# Side-chain substitutions in a nanobody against a RelE/StbE family toxin

The nanobody covered a surface where a β-strand and its adjoining loop lay beside a largely hydrophobic helical patch. This surface belonged to a type II toxin-antitoxin mRNA interferase of the RelE/StbE family, from Candidatus Beckwithbacteria. All structures and binding effects described here were computed, not measured.

Target sequence: MTGKTVKIEFSSAFSRHLKKLNPQIRKKLPALMVIFSGDPFHRRLKTHKLTGKLKDKYTFSLAPNLRIVFTFIDNNQTALFIDIGAHNQVYR

Starting nanobody: QLQLVESGGGLVQAGGSMRLSCAASGSIPGYAMGWHRQAPGKQRELVAAILIEFAVYDDSVKGRFTISRDNTKNTVYLQMNSLKVEDTAVYYCARITAGDGSASYWGQGTQVTVSS

Folding the sequences together gives this model.
């Protein structure tokens, strides 16, 4: 009984932020991305839904002050990564 | 329905190099893809995984193996350098379905034999 994988896509904004990440933080991404693709709500990610202006979007932890914002598309089979940043930066 | 076909295996001397290919018949962009291997009498183990541009490796192959993908050819590769006798195994391409590296779509495998 295998679970469904989540296909991942990057927005252009996400790709630009990704290129500017601190190298030590970038080292954490590969393992987190594999975890996310198997289970976006895995306990280690601390995923939660956003409210207000970002209704229907989610965020998960990359580092203590750094989060990734994403949304589900294609009947929740694809996660579109939208933004990276500190709390106030990812809400802009 | 996803089908995966591995190629590129064979016999190689220790210290040598080999590149494995995995052609997919269905969509693989945006999915985590992996190479696993199974040595005689051992359980299948994850060797490397790639998701978009991000790669992870088992400690036993770090610095020697490189996983990559070419989305225009719908193909995943494993470049294996500085091969050792203990790398001898059947190598399987797979689409990874869980955060622990578990997979649900497997190819038939390609044999890699490293002789001393």
């Amino acid at each position: 009984m295998t679970g469904k994988t989540v296909k991942i896509e990057f927005s252009s904004a996400f790709s630009r932020h990704l290129k500017k990440l601190n190298p030590q933080i970038r080292k954490k991404l590969p393992a987190l991305m594999v975890i996310f693709s198997g289970d976006p709500f895995h306990r280690r990610l601390k995923t939660h839904k956003l409210t207000g202006k970002l209704k229907d979007k989610y965020t998960f932890s990359l580092a203590p002050n750094l989060r990734i914002v994403f949304t589900f598309i294609d009947n929740n089979q694809t996660a579109l990564f939208i933004d990276i940043g500190a709390h106030n930066q990812v809400y802009r | 329905q996803l089908q995966l076909v591995e190629s590129g295996g064979g016999l190689v001397q220790a210290g040598g190099s080999m590149r494995l290919s995995c052609a997919a018949s269905g969509s693989i962009p945006g999915y985590a893809m992996g190479w696993h291997r199974q040595a005689p009498g051992k359980q299948r183990e994850l060797v490397a995984a790639i998701l978009i541009e991000f790669a992870v490796y088992d400690d036993s192959v770090k610095g020697r193996f490189t996983i990559s993908r070419d989305n225009t050819k719908n193909t995943v590769y494993l470049q294996m350098n500085s091969l050792k006798v203990e790398d001898t195994a059947v190598y399987y391409c797979a689409r990874i379905t869980a955060g622990d590296g578990s997979a649900s779509y497997w190819g038939q495998g390609t044999q890699v034999t490293v002789s001393s």

Residues are numbered sequentially along each chain, without an antibody numbering scheme.

## Gly30 to Asn, Ile52 to Leu and Thr97 to Val

In the nanobody, Gly30 of CDR1 formed a backbone-to-backbone hydrogen bond with target Ile8, Ile52 of CDR2 lay against target Ile8 and Phe10, and Thr97 of CDR3 grazed target Gly3, Thr5 and Gly38. The prediction for this variant was greatly reduced binding relative to the start. No reliable pose emerged, and no single substitution could be blamed.

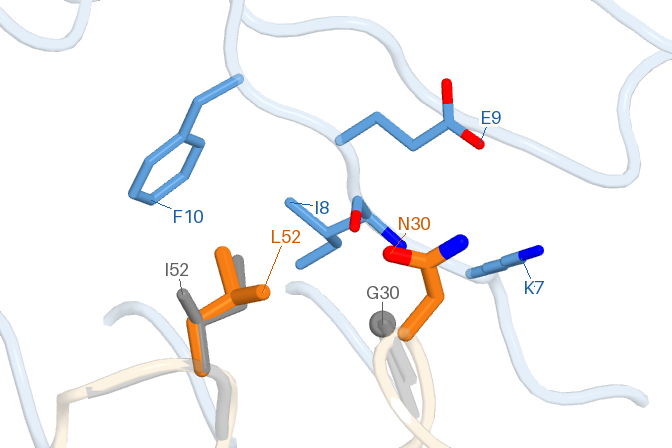
Ile52 to Leu and Gly30 to Asn overlaid on the earlier pose, with old side chains gray, new ones orange and target Lys7 through Phe10 blue. Dashes in these pictures mark polar contacts in a single prediction; the description keeps to bonds found in a majority of the models.

## Ser27 to Thr, Tyr31 to Met and Phe54 to Lys

In CDR1, Ser27 brushed target Lys7, and Tyr31 rested on target Thr5 and Lys7. Phe54 of CDR2 sat among target Phe10, Leu18, Leu29, Pro30 and Met33. The substitutions left the nanobody a far weaker predicted binder, without a dependable placement. A charged lysine would plausibly suit that hydrophobic pocket poorly, although its effect was not isolated.

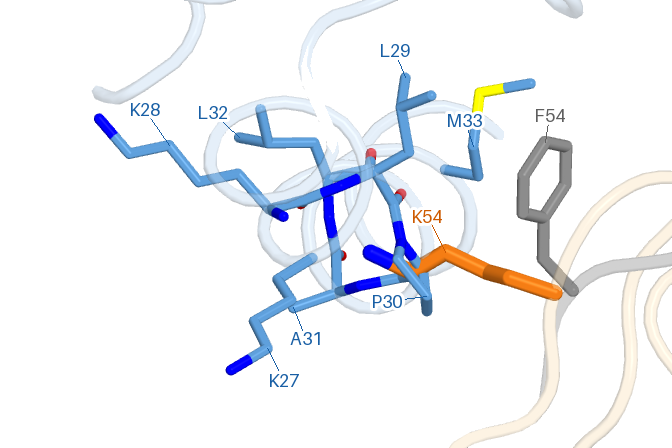
Phe54 to Lys overlaid on the earlier pose, near target Leu29, Pro30 and Met33.

## Tyr31 to Ser

This variant removed only the aromatic side chain lying on target Thr5 and Lys7. It was a large loss for predicted binding. The complex could not be modelled with confidence, suggesting that serine was too small to replace the ring's broad contact.

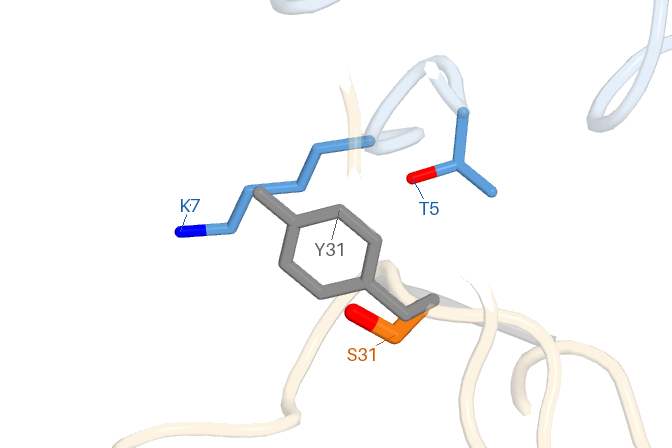
Tyr31 to Ser overlaid on the earlier pose, beside target Thr5 and Lys7.

## Ala98 to Gly

Ala98 of CDR3 made only marginal contact with target Gly38. Given glycine here, binding was expected to be much improved, and the variant became the running best. Gly98 touched the same residue just as lightly, so its contacts did not explain the gain. Glycine's backbone freedom may have let CDR3 settle more favorably.

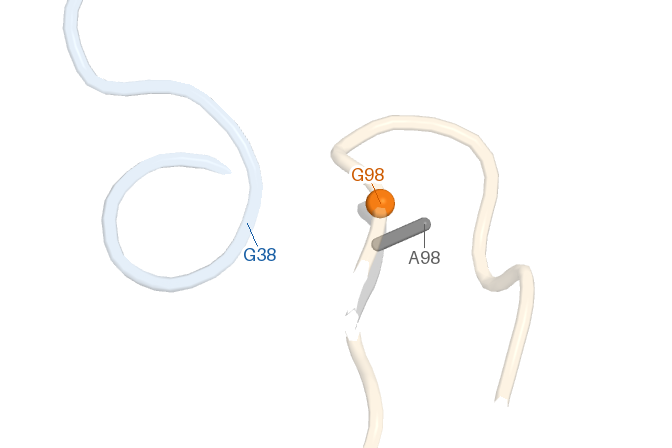
Ala98 to Gly beside target Gly38.

## Leu51 to Lys, Phe54 to Met and Val56 to Ile

Within CDR2, Leu51 pressed against target Ile8 and Met33, Phe54 filled the hydrophobic pocket, and Val56 met target Pro30 and Ala31. The computed verdict was sharply reduced binding against the new running best. No credible pose remained, possibly because a charge had entered a nonpolar contact while the pocket lost its ring.

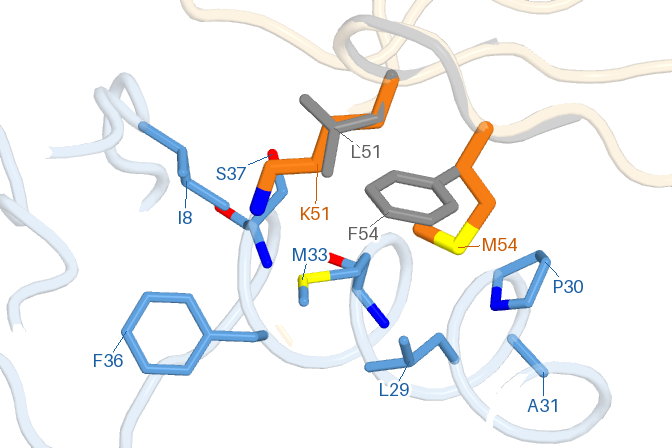
Phe54 to Met and Leu51 to Lys overlaid on the earlier pose, near target Ile8, Pro30 and Met33.

## Gly30 to Glu, Ile52 to Ala and Gly98 to Thr

Gly30 and Ile52 both engaged the target strand around Ile8, while Gly98 skimmed target Gly38. Replacing them left a much weaker binder in the model, with no well-defined pose. Restricted loop geometry or the shortened side chain at position 52 could have contributed.

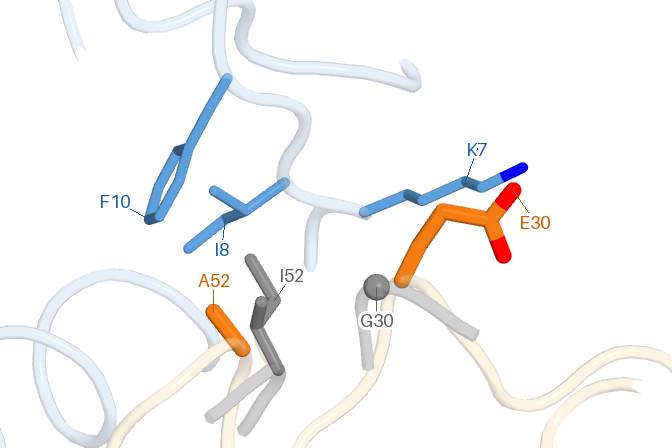
Gly30 to Glu and Ile52 to Ala overlaid on the earlier pose, with target Lys7, Ile8 and Phe10.

## Gly30 to Met

Here Gly30, the backbone partner of target Ile8, was changed alone. The substitution was a major loss for computed binding, and the nanobody's placement became uncertain. Methionine can also form backbone hydrogen bonds, so the likelier difficulty was a lack of room or a loop conformation that required glycine.

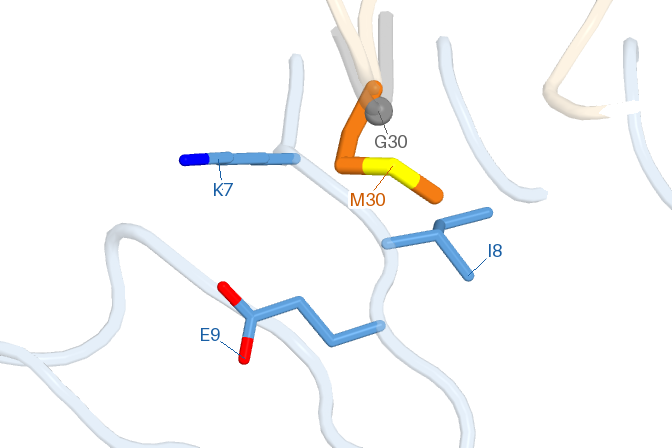
Gly30 to Met overlaid on the earlier pose, beside target Lys7, Ile8 and Glu9.

## Tyr31 to Phe, Phe54 to Val and Thr97 to Ser

In the running best, Tyr31 covered target Thr5, Val6 and Lys7, Phe54 occupied the pocket, and Thr97 made a backbone hydrogen bond to target Thr5. With these substitutions, the model expected greatly diminished binding and gave no trustworthy pose. Valine may have underfilled the pocket, though loss of the tyrosine hydroxyl or threonine methyl could also have mattered.

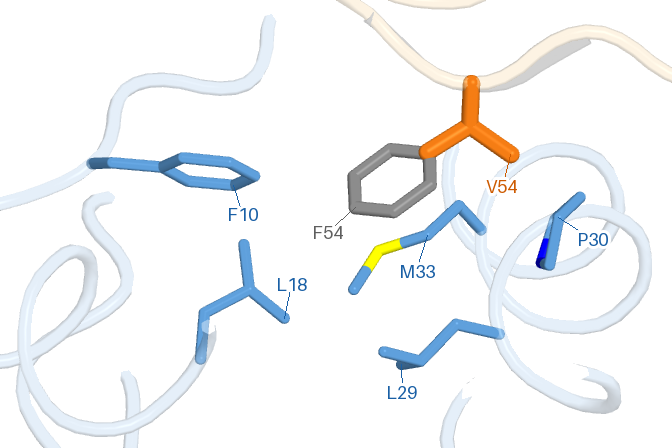
Phe54 to Val overlaid on the earlier pose, among target Phe10, Leu18, Leu29, Pro30 and Met33.

## Tyr31 to Ile

Isoleucine replaced the ring spanning target Thr5 through Lys7. The prediction was strongly reduced binding. No convincing arrangement was found, implying that hydrophobicity alone was insufficient and that a branched side chain could not mimic the flat tyrosine.

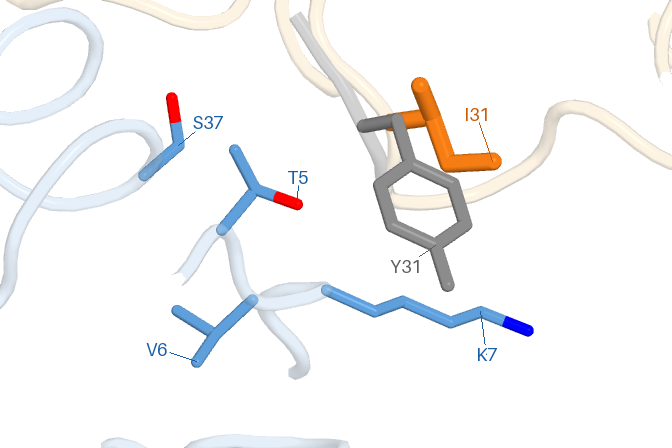
Tyr31 to Ile with target Thr5, Val6, Lys7 and Ser37.

## Tyr31 to Trp, Leu51 to Phe and Gly99 to Arg

Tyr31 lay along target Thr5 through Lys7, Leu51 contacted target Ile8 and Met33, and Gly99 of CDR3 grazed target Ile35, Gly38, Asp39 and His42. The substitutions left a far poorer predicted binder that could not be placed reliably. Each added bulk, making crowding a plausible cause.

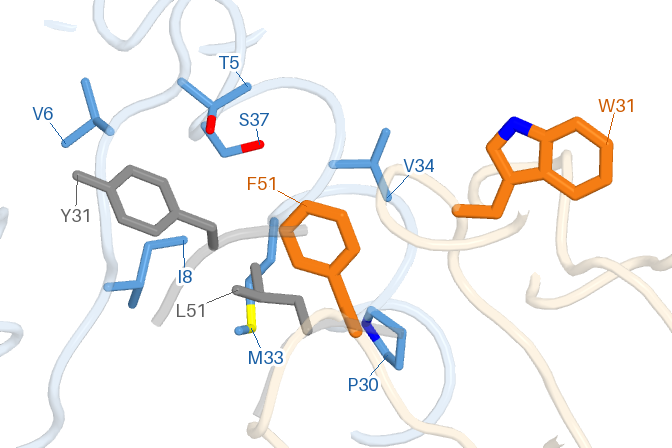
Leu51 to Phe and Tyr31 to Trp near target Thr5, Ile8, Met33 and Val34.

## Pro29 to Ser, Leu51 to Val and Ile52 to Arg

Pro29 of CDR1 lightly touched target Lys7, Leu51 bridged target Ile8 and Met33, and Ile52 rested on target Ile8 and Phe10. The combination was a gain for predicted binding and was carried forward, with Gly98, as the running best.

Ser29 remained peripheral, while Val51 met target Met33 and Val34. Arg52 kept the isoleucine's contacts and added a hydrogen bond to the backbone of target Ile8. Elsewhere, nanobody Ala32 gained a backbone hydrogen bond to target Ser37, and nanobody Val56 reached target Val34. Arginine's aliphatic stem and polar tip probably suited the strand, and the smaller valine may have eased the approach to the helix, but their contributions were not separated.

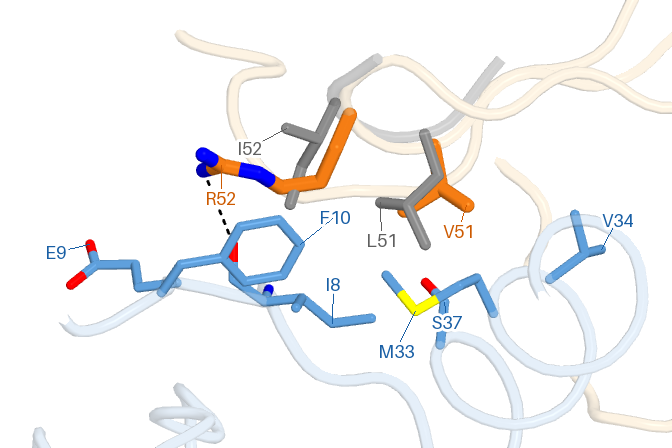
Leu51 to Val and Ile52 to Arg with target Ile8, Phe10, Met33 and Val34.

## Thr97 to Asn

Thr97 held a backbone hydrogen bond to target Thr5. Given asparagine, expected binding was essentially unaltered, and the running best kept threonine. Asn97 leaned against target Thr5 instead of bonding to it, while nanobody Ala32 lost its bond to target Ser37 and nanobody Val56 its contact with target Ala31. These interactions were apparently dispensable or offset by the new packing.

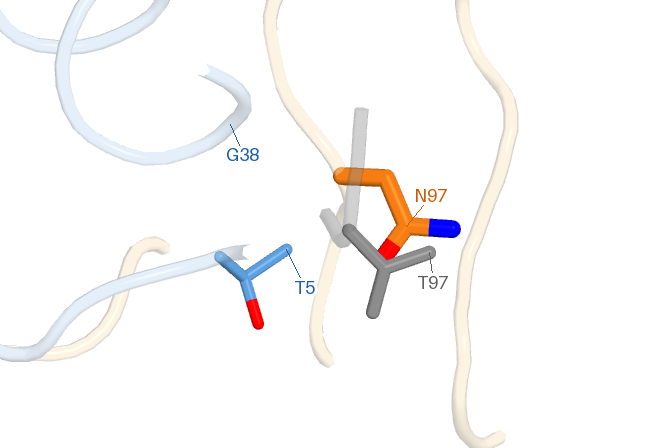
Thr97 to Asn near target Thr5 and Gly38.

## Tyr31 to Asp, Ile96 to Val and Gly98 to Asp

Tyr31 covered target Thr5 through Lys7. In CDR3, Ile96 brushed target Thr5 and Val34, and Gly98 brushed target Thr5 and Gly38. The computed result was severely reduced binding.

Asp31 formed a salt bridge with target Lys7, while Val96 and Asp98 stayed marginal. Nanobody Ser29 gained a backbone hydrogen bond to that lysine, but nanobody Ala32 and Thr97 lost theirs, the latter now resting against target Thr5. The charge pair seemingly could not offset the missing ring, the loss of Gly98, or both.

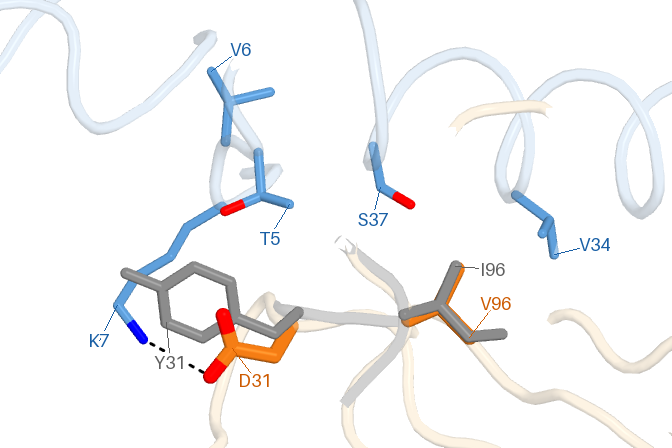
Tyr31 to Asp and Ile96 to Val with target Thr5, Lys7 and Val34.

## Arg52 to Gly, Ala55 to Thr and Val56 to Tyr

Arg52 lay against and bonded to the target strand, Ala55 grazed target Pro30, and Val56 contacted target Pro30, Ala31 and Val34. These CDR2 substitutions left a much weaker modelled binder. Gly52 scarcely reached target Phe10, and nanobody Ala32 lost its hydrogen bond, whereas Thr55 and Tyr56 kept their predecessors' partners. Removing arginine was a likely cause, although tyrosine's bulk may have contributed.

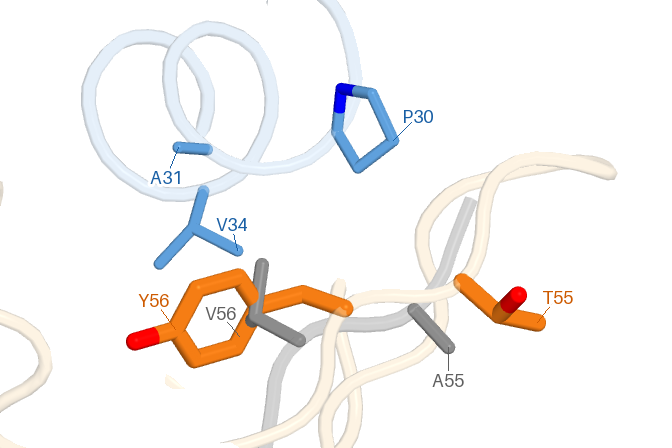
Val56 to Tyr and Ala55 to Thr against target Pro30, Ala31 and Val34.

## Tyr31 to Ser, Thr97 to Leu and Gly98 to Ala

All three original residues met target Thr5: Tyr31 by packing, Thr97 by a backbone hydrogen bond and Gly98 only faintly. The variant was a heavy loss for predicted binding and lacked a secure pose. This agreed with the earlier single substitutions, which favored tyrosine over serine at position 31 and glycine over alanine at 98.

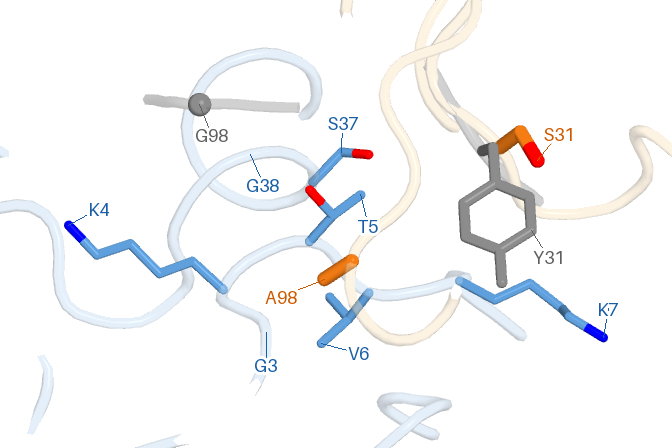
Gly98 to Ala and Tyr31 to Ser overlaid on the earlier pose, near target Thr5, Lys7 and Gly38.

## Val56 to Phe

Val56 sat on the target helix at Pro30, Ala31 and Val34. Given phenylalanine, the model expected diminished binding. Phe56 packed only against target Ala31, and the hydrogen bonds from nanobody Arg52 and Thr97 disappeared. The larger ring probably shifted the nanobody enough to disturb distant contacts.

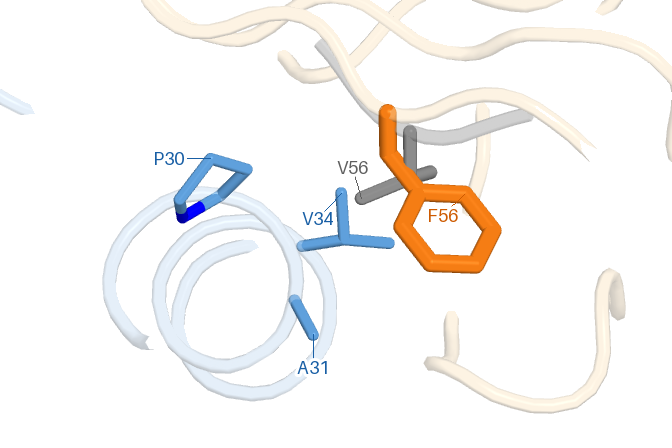
Val56 to Phe against target Pro30, Ala31 and Val34.

## The resulting design and the target's preferences

The overall best design combined Ala98 to Gly with Pro29 to Ser, Leu51 to Val and Ile52 to Arg. It had a confidently modelled interface and was predicted to bind far better than the start.

Final nanobody: QLQLVESGGGLVQAGGSMRLSCAASGSISGYAMGWHRQAPGKQRELVAAIVREFAVYDDSVKGRFTISRDNTKNTVYLQMNSLKVEDTAVYYCARITGGDGSASYWGQGTQVTVSS

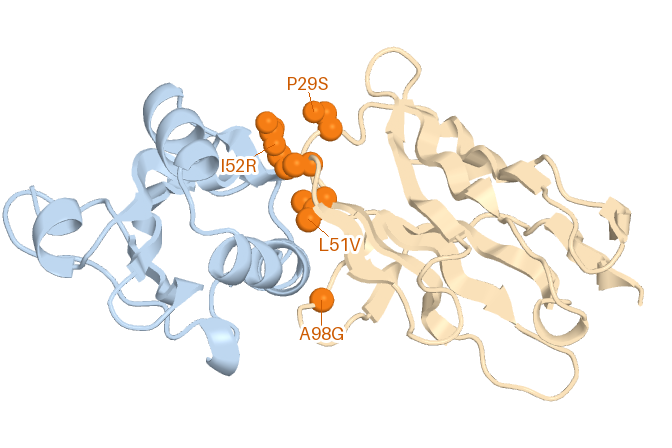
The final complex, with the target pale blue, the nanobody pale orange and side chains differing from the start as orange spheres.

Along the target's strand and adjoining loop, the predictions favored nanobody Gly30 for backbone pairing and Tyr31 for broad, flat packing. Over the hydrophobic patch, they favored a compact Val56 and an aromatic Phe54, although the latter was only ever changed alongside other residues. A small nonpolar Val51 and an Arg52 able both to pack and to hydrogen-bond were preferred as a set with Ser29. In CDR3, glycine was favored at position 98, while position 97 accepted threonine or asparagine.

The predictions argued against adding a side chain at nanobody position 30 or 98, removing the ring at 31, or placing a large ring at 56. Less directly, they disfavored lysine at 51 or 54, where the target presented a nonpolar surface.